Our target today is a DUF4382 domain-containing protein from Chitinophaga, and this is the stretch we work with: MLAVTSCKRSGDSAPYNCTSAAMQLQIAGKTVTMRVVNNTLFRSRTDTGKFKLMSLEALSDSVRLVLNIKDGPYEESSLGSDAMQLKTYSFAKGTSNTGGFMVLGVKSGSGYRFADTDTSAITITKISPEDHIISGTYYFEADNRTTIGKGTFTNVCFSSLK
The binder is a small helical protein of 76 residues, and it starts out as: MSAEELLRELFREVAREFLEKHGDLVSESEVRDFVDRYLKISVSQMEKSGPEDLEYLKAKARELAWVLEQLVEANQ

A model of the two together, with the target as the first chain:
């Protein structure tokens, strides 16, 4: 069987293609439409913990966002499922709140200047394990709260790596 | 040195620092296996959409550091 029938979202080398995805960022009084370029669900299986990690990357002409969600812990029997909890995952530098970490990059020449994230929160409002789509909201503060943003992601496809 | 090779070196350093800090709480081989899987995902993202500069690669390394700390936090 060809790999196409075994993967609803592309694997290692195929381009990300998700026609249902919509993602918006509000930053510095502007609304920016973000293009999702990858969204991958993978698992940690260690003696000390089993969890799901989702990493969503999106770009625009001016910024890069990465949303990292840690969901768990799970028993091994539940770890293979593509379900995730509908809750808010938070990050705060210097605390135990580390489960909802965001990275902001601001385009600078041919590369990016990456902001230092102070806090972030990512809320999953909907997930369909069957359709491999996820929706939610997010908020972040970076560079000693001089850069603040928020937004939404809707029906974003994800690839699942077991 | 290629972007992939540089990222691999950055990831190796992150893993080394993590294991020095938390090695009594985690298995070295499990951490290195996880880092290898994360590297494969990160390289795939770079080939499709990522920029090639050092700041991007450092950001990926900071993302890995965050992921590794979750292993300790989830079980504590």
């Amino acid at each position: 069987m060809l790999a196409v029938t075994s993967c609803k979202r592309s694997g290692d080398s195929a381009p990300y293609n998700c026609t249902s995805a919509a993602m918006q960022l509000q930053i510095a009084g502007k609304t920016v439409t973000m293009r999702v370029v990858n969204n991958t669900l993978f698992r940690s299986r260690t003696d000390t913990g089993k969890f799901k990690l989702m990493s969503l990357e999106a770009l625009s002409d001016s910024v890069r966002l990465v949303l990292n969600i840690k969901d768990g812990p799970y028993e091994e029997s539940s770890l293979g499922s593509d379900a995730m909890q509908l809750k808010t995952y938070s990050f705060a530098k210097g605390t135990s709140n580390t489960g909802g970490f965001m990275v902001l990059g601001v385009k600078s020449g041919s590369g990016y200047r990456f902001a230092d994230t102070d806090t972030s929160a990512i809320t999953i409002t909907k997930i369909s394990p069957e359709d491999h789509i996820i929706s939610g909201t997010y908020y972040f503060e970076a560079d000693n709260r001089t850069t603040i943003g928020k937004g939404t992601f809707t029906n974003v496809c994800f690839s699942s790596l077991k | 040195m290629s972007a992939e090779e540089l990222l691999r070196e950055l990831f190796r350093e992150v893993a080394r620092e993590f294991l020095e800090k938390h090695g009594d709480l985690v298995s070295e081989s499990e951490v290195r296996d996880f880092v290898d899987r994360y590297l494969k995902i990160s390289v795939s993202q770079m080939e499709k959409s990522g920029p090639e500069d050092l700041e991007y690669l450092k950001a990926k390394a900071r993302e890995l550091a965050w992921v590794l700390e979750q292993l300790v936090e989830a079980n504590q």
None of what follows has been checked at the bench: the structures and the effects on binding are all computed predictions.

We begin with Glu63→Lys, in the binder's third helix. Predicted binding is weaker, so the starting design remains the reference. Glu63 forms a salt bridge with the target's Arg64 and rests against Val66 and Val103. Lys63 can't be placed with confidence. A likely reason is charge: lysine brings a second positive group towards Arg64.

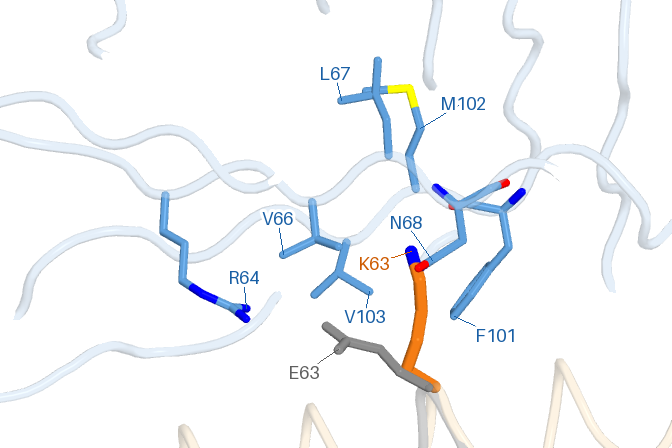
Glu63→Lys, with the old side chain in gray, the new one in orange and target residues including Arg64, Val66 and Val103 in blue. Dashes in these pictures mark polar contacts in a single prediction; the description keeps to bonds found in a majority of the models.

Next comes Lys48→Arg, near the end of helix 2. Here predicted binding is far stronger, and this variant becomes the reference. Lys48 lies against the target's Ser13, Ala14 and Pro15 and hydrogen-bonds to the backbone of Ala14. Arg48 keeps only slight contact with Ser13 and Ala14. The positive charge is retained, but these contacts don't explain so large a gain.

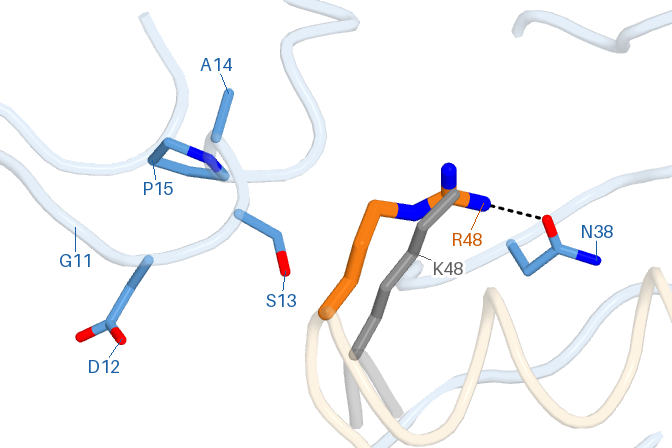
Lys48→Arg beside the target's Ser13, Ala14 and Pro15.

Now a pair, Ile41→Val + Glu63→Gln, one mutation in helix 2 and one in helix 3. Predicted binding is weaker, and the Arg48 reference stays. Ile41 touches the target's Phe42 and Leu161, while the smaller Val41 touches Thr40 instead. Gln63 gives up the salt bridge with Arg64 but hydrogen-bonds to Ser55 and Asn68, still contacting Val66. Losing that charge pair may cost something, though the pair can't tell us which mutation matters.

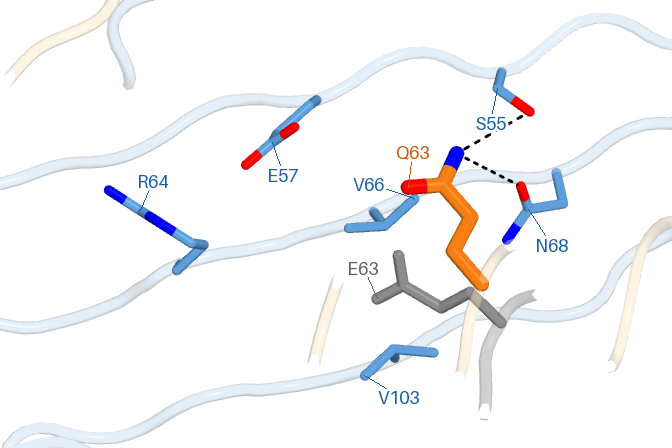
Glu63→Gln near the target's Ser55, Arg64, Val66 and Asn68.

Val41 returns with a different partner: Phe34→Leu + Ile41→Val, both in helix 2. This time predicted binding is far stronger, and the double variant is the new reference. Phe34 covers the target's Phe42, Ser44 and Leu53; Leu34 keeps only Ser44. Val41 sits on Thr40 and Phe42. Meanwhile the binder's Glu30 gains hydrogen bonds to Thr48, to both its side chain and its backbone. Perhaps the smaller side chains let the helix settle better, but we can't divide the credit.

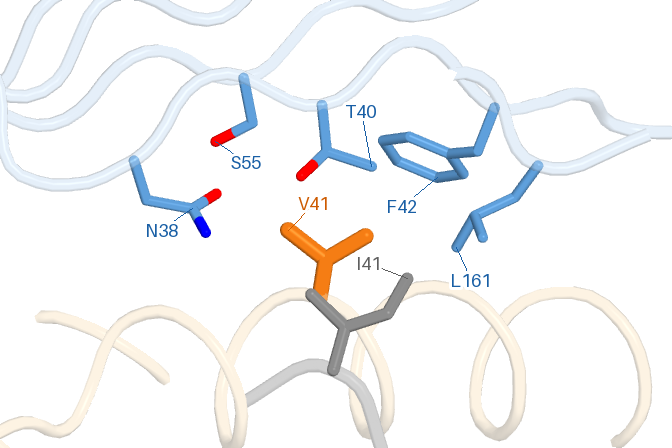
Ile41→Val near the target's Thr40, Phe42 and Leu161.

What if we trim further, with Leu34→Ala + Leu71→Thr, in helices 2 and 3? Predicted binding is far weaker, and the reference holds. Leu34 had Ser44 and Leu71 had Phe51; neither replacement keeps a steady contact with the target. The whole pose shifts, and Glu30 loses Thr48. The plain inference is that too much greasy surface has gone, from one position or both.

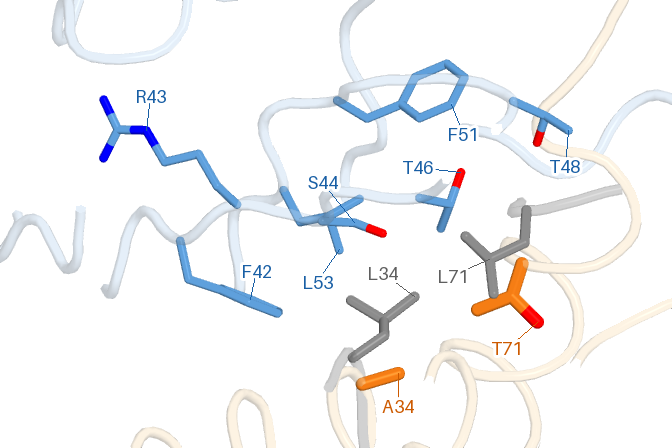
Leu34→Ala and Leu71→Thr, with the target's Phe42, Ser44, Thr48 and Phe51 among the residues shown.

Asp24→Gly takes us to helix 1. Predicted binding is about the same, and the reference is kept. Neither aspartate nor glycine has a steady contact with the target, which probably accounts for the lack of effect.

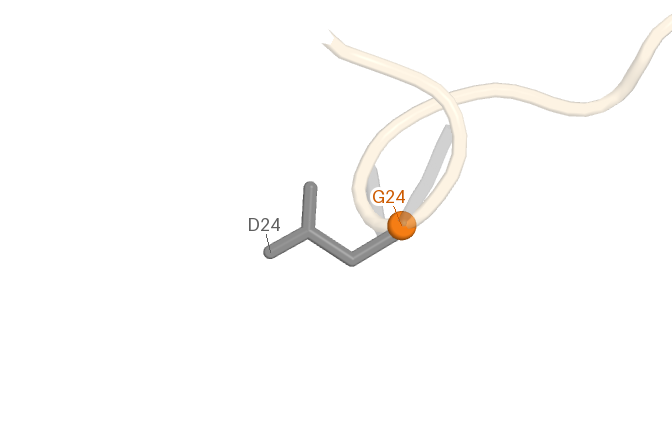
Asp24→Gly, with no target residue close enough to be drawn.

Then Glu30→Ile, in helix 2. Predicted binding is far weaker, so the reference doesn't move. Glu30 hydrogen-bonds to the backbones of Asp47 and Thr48 and to the Thr48 side chain, and it also lies against Thr46 and Thr48. Ile30 retains only Thr46. Isoleucine has no polar group in its side chain, so it can't replace those hydrogen bonds, and that probably explains much of the loss.

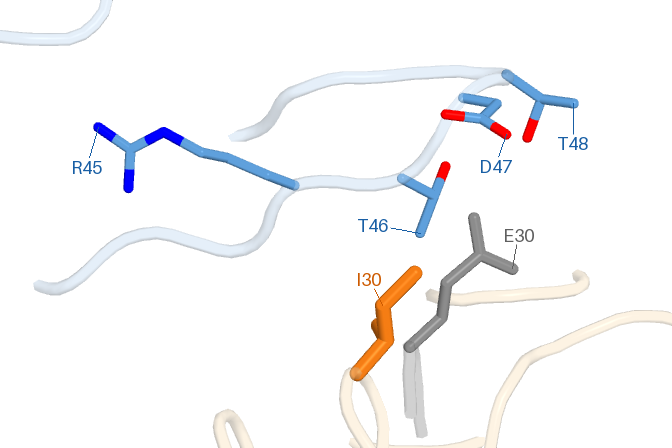
Glu30→Ile beside the target's Arg45, Thr46, Asp47 and Thr48.

A triple variant follows: Ser44→His + Tyr56→Met + Trp66→Phe, the first in helix 2, the others in helix 3. Predicted binding is far weaker, and we retain the reference. Ser44 loses its hydrogen bond to Asn38, and His44 turns up against Leu161. Tyr56 loses its hydrogen bond to Glu57, though Met56 touches Arg64 and Tyr112. Trp66 had spread over Asn68, Lys70, Phe91, Asn97, Gly99 and Phe101, with a hydrogen bond to Asn97; Phe66 reaches only Phe101. The smaller ring may leave much of that patch uncovered, but the pose shifts too, and three mutations are mixed together.

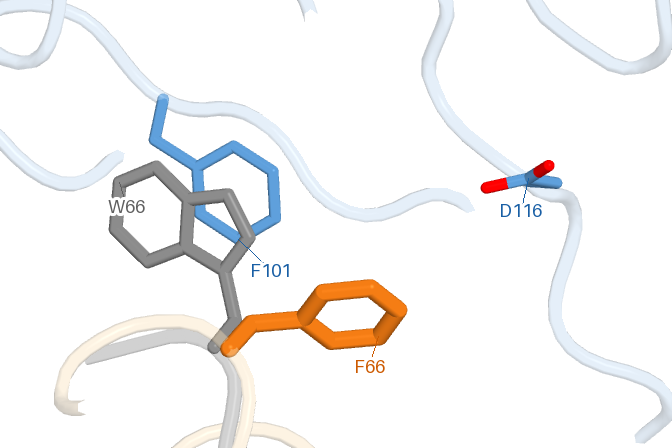
Trp66→Phe near the target's Phe101 and Asp116, with the old binder laid onto the new pose.

Another triple is Pro51→Asp + Ala59→Ser + Glu63→Gln, in the loop after helix 2 and in helix 3. Predicted binding is stronger, and this becomes the reference. Pro51 has no steady target contact, whereas Asp51 forms a salt bridge with Arg64. Ser59 stays on Phe114, as Ala59 did. Gln63 trades Glu63's salt bridge with Arg64 for a hydrogen bond to Asn68, and keeps Val66 and Val103. So the negative partner for Arg64 seems to have moved from 63 to 51. That may help, but no single mutation is isolated.

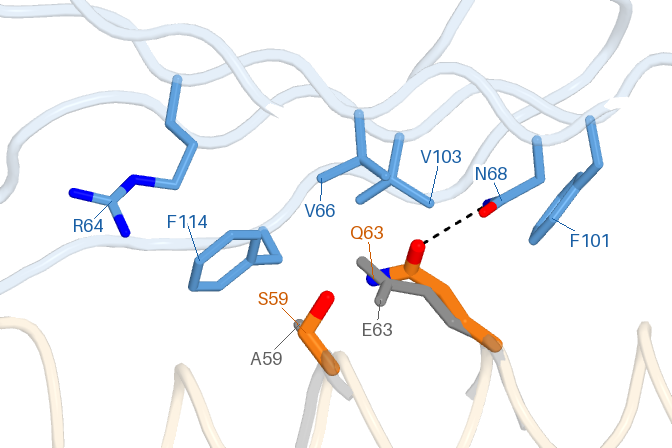
Ala59→Ser and Glu63→Gln near the target's Arg64, Asn68, Val103 and Phe114.

Back in helix 2, we try Ser29→Glu + Tyr38→Met. Predicted binding is far weaker; the reference remains. Residue 29 has no steady contact in either form, and both Tyr38 and Met38 lie against Phe42. Glu30, however, loses its contacts with Thr48. Methionine has no aromatic ring to offer Phe42, which may matter, though two mutations are in play.

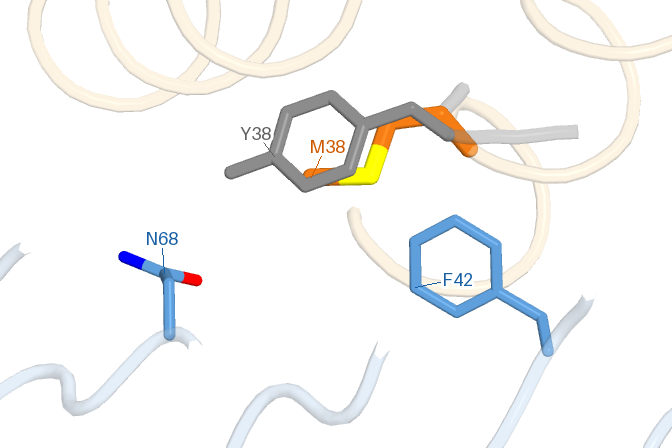
Tyr38→Met beside the target's Phe42 and Asn68.

Ser29→Glu comes again in Ser29→Glu + Arg37→Lys + Glu69→Gln. Predicted binding is roughly unchanged, and the reference stands. Residues 29 and 69 have no steady contacts before or after. Arg37 hydrogen-bonds to the backbone of Arg43, close to the like-charged Arg45, and Lys37 does the same. Keeping that hydrogen bond probably helps the swap pass.

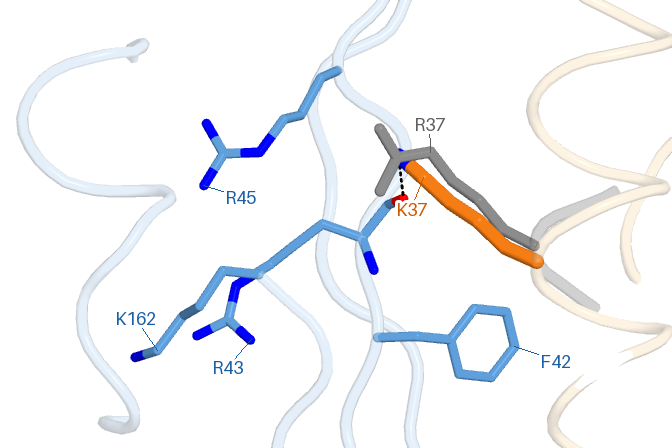
Arg37→Lys near the target's Phe42, Arg43, Arg45 and Lys162.

Put two familiar mutations together, Arg37→Lys + Tyr38→Met, and predicted binding is about level with the reference, which we keep. Lys37 holds the Arg43 backbone and Met38 stays on Phe42. Trp66 loses its hydrogen bond to Asn97, while Arg62 gains a salt bridge with Asp116. Those changes might offset each other, but the contacts don't settle it.

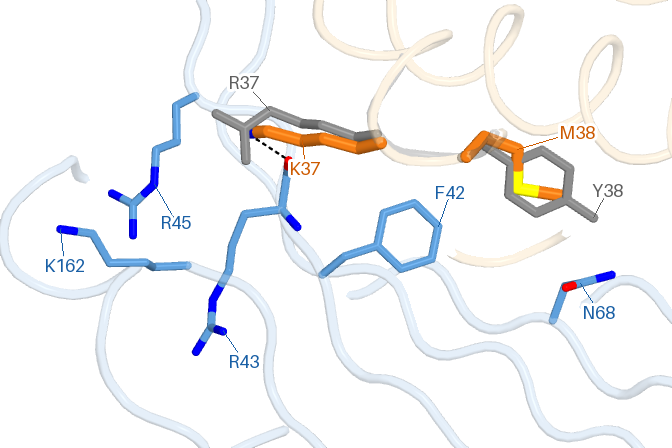
Arg37→Lys and Tyr38→Met, with the target's Phe42, Arg43, Arg45 and Asn68 among the residues shown.

The next triple is Leu6→Ile + Ser29→Glu + Arg37→Lys. Predicted binding hardly differs, and the reference is unchanged. Residue 6, in helix 1, has no steady target contact either way, and Glu29 only grazes Arg45. Lys37 keeps its hydrogen bond to the Arg43 backbone and now lies against Leu161. Glu30 loses some contacts, yet the prediction shows no clear cost.

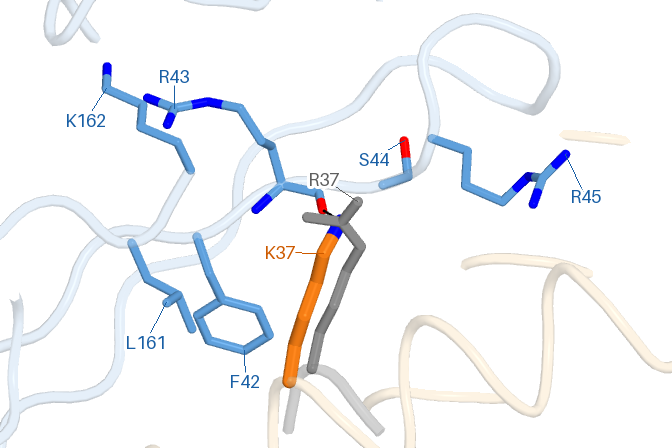
Arg37→Lys, with the target's Arg43, Arg45 and Leu161 among the residues shown.

Tyr38→Met now stands alone. Predicted binding is far weaker, and the reference stays put. Met38 still touches Phe42, but Trp66 loses its hydrogen bond to Asn97 and Gln45 its contact with Glu57. Losing the aromatic ring is a reasonable suspect, yet it doesn't explain why the same mutation passes beside Lys37.

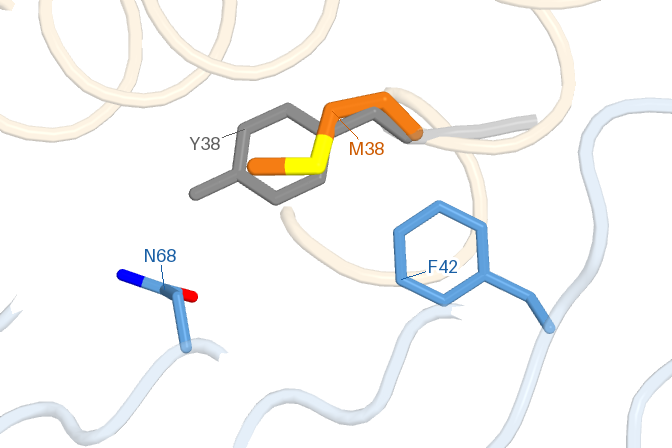
Tyr38→Met near the target's Phe42 and Asn68.

Consider Glu17→Arg + Arg37→Lys + Glu47→Lys, which makes the binder more positive. Predicted binding is essentially the same, with no new reference. Residues 17 and 47, in helices 1 and 2, have no steady target contacts before or after, and Lys37 again keeps the Arg43 backbone. Charge changes away from the contact surface probably count for little here.

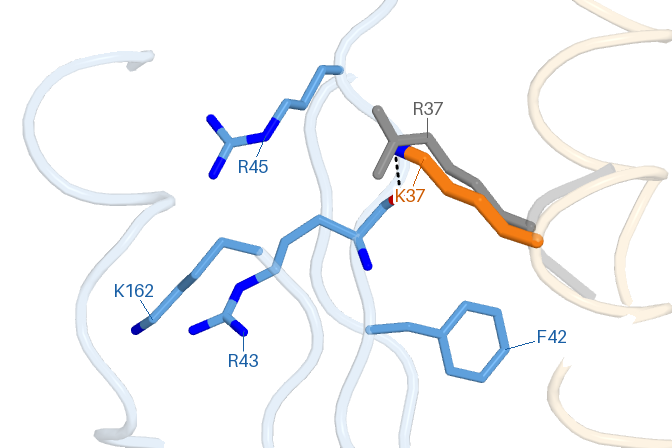
Arg37→Lys beside the target's Phe42, Arg43, Arg45 and Lys162.

Position 37 gets an aromatic in Arg37→Tyr + Glu73→Leu. Predicted binding is weaker, and the reference survives. Tyr37 gives up the hydrogen bond to the Arg43 backbone and lies on Phe42. Leu73, in helix 3, packs against Asn97, which Glu73 only grazes. The lost hydrogen bond may be the cost, but Leu73 could contribute.

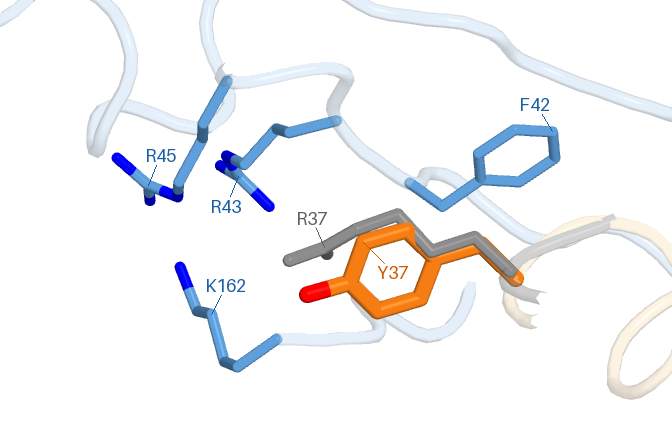
Arg37→Tyr near the target's Phe42, Arg43, Arg45 and Lys162.

Tyr38→Ile tests another ringless side chain. Predicted binding is far weaker, so the reference carries on. Ile38 still touches Phe42, but Glu30 loses its contacts with Thr48. As with methionine alone, the missing aromatic ring is a plausible cause.

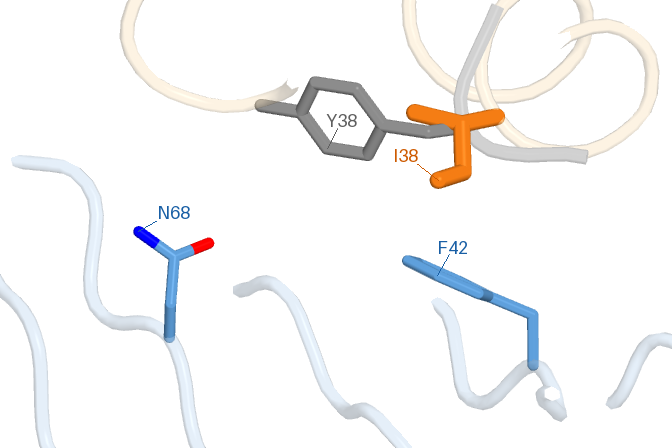
Tyr38→Ile beside the target's Phe42 and Asn68.

Finally in helix 2, Arg37→Lys + Lys40→Glu + Gln45→Ser. Predicted binding is about equal, and the reference is retained. Lys37 behaves as before, and Glu40 rests on Leu161 just as Lys40 does. Gln45 touches Asn38 and Glu57 and hydrogen-bonds to Ser55; Ser45 hydrogen-bonds to Asn38 and Glu57 instead. One set of polar contacts seems to stand in for another.

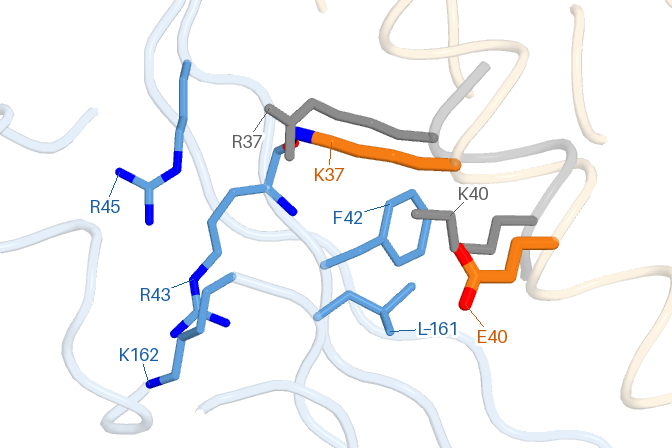
Arg37→Lys and Lys40→Glu near the target's Arg43, Arg45 and Leu161.

So the best design is the triple variant with Asp51, Ser59 and Gln63, which also carries Leu34, Val41 and Arg48. Its predicted binding is far stronger than the starting design's, and its sequence reads: MSAEELLRELFREVAREFLEKHGDLVSESEVRDLVDRYLKVSVSQMERSGDEDLEYLKSKARQLAWVLEQLVEANQ

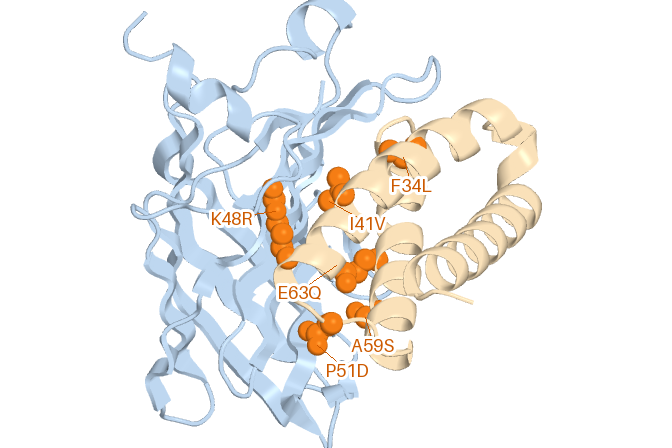
The whole final complex, with the target in pale blue, the binder in pale orange and the side chains that differ from the start as orange spheres.

What does this target want from a binder, as far as the predictions go? At 30 they favor glutamate, hydrogen-bonding around Asp47 and Thr48, over a greasy side chain. At 38 they favor tyrosine on Phe42: methionine or isoleucine alone is predicted to cost a lot, although methionine passes alongside Lys37. Position 37 wants a positive side chain that reaches the Arg43 backbone, and arginine and lysine serve about equally.

At 48, arginine is clearly favored over lysine; in the final model it hydrogen-bonds to the Ala14 backbone and touches Tyr16 and Asn38. Leucine at 34 and valine at 41 do well together, while alanine at 34 and threonine at 71 together do badly, so keep some greasy bulk there. Trp66 covers a broad patch around Phe101 and is best left alone, though its replacement was only tried in company.

Near Arg64, avoid adding positive charge at 63. Glutamine there has a mixed record, weaker in one combination and stronger in the one that brings Asp51, so a negative partner at 51 is promising rather than proven. Positions without steady target contact, such as 24, are the freer places to make changes.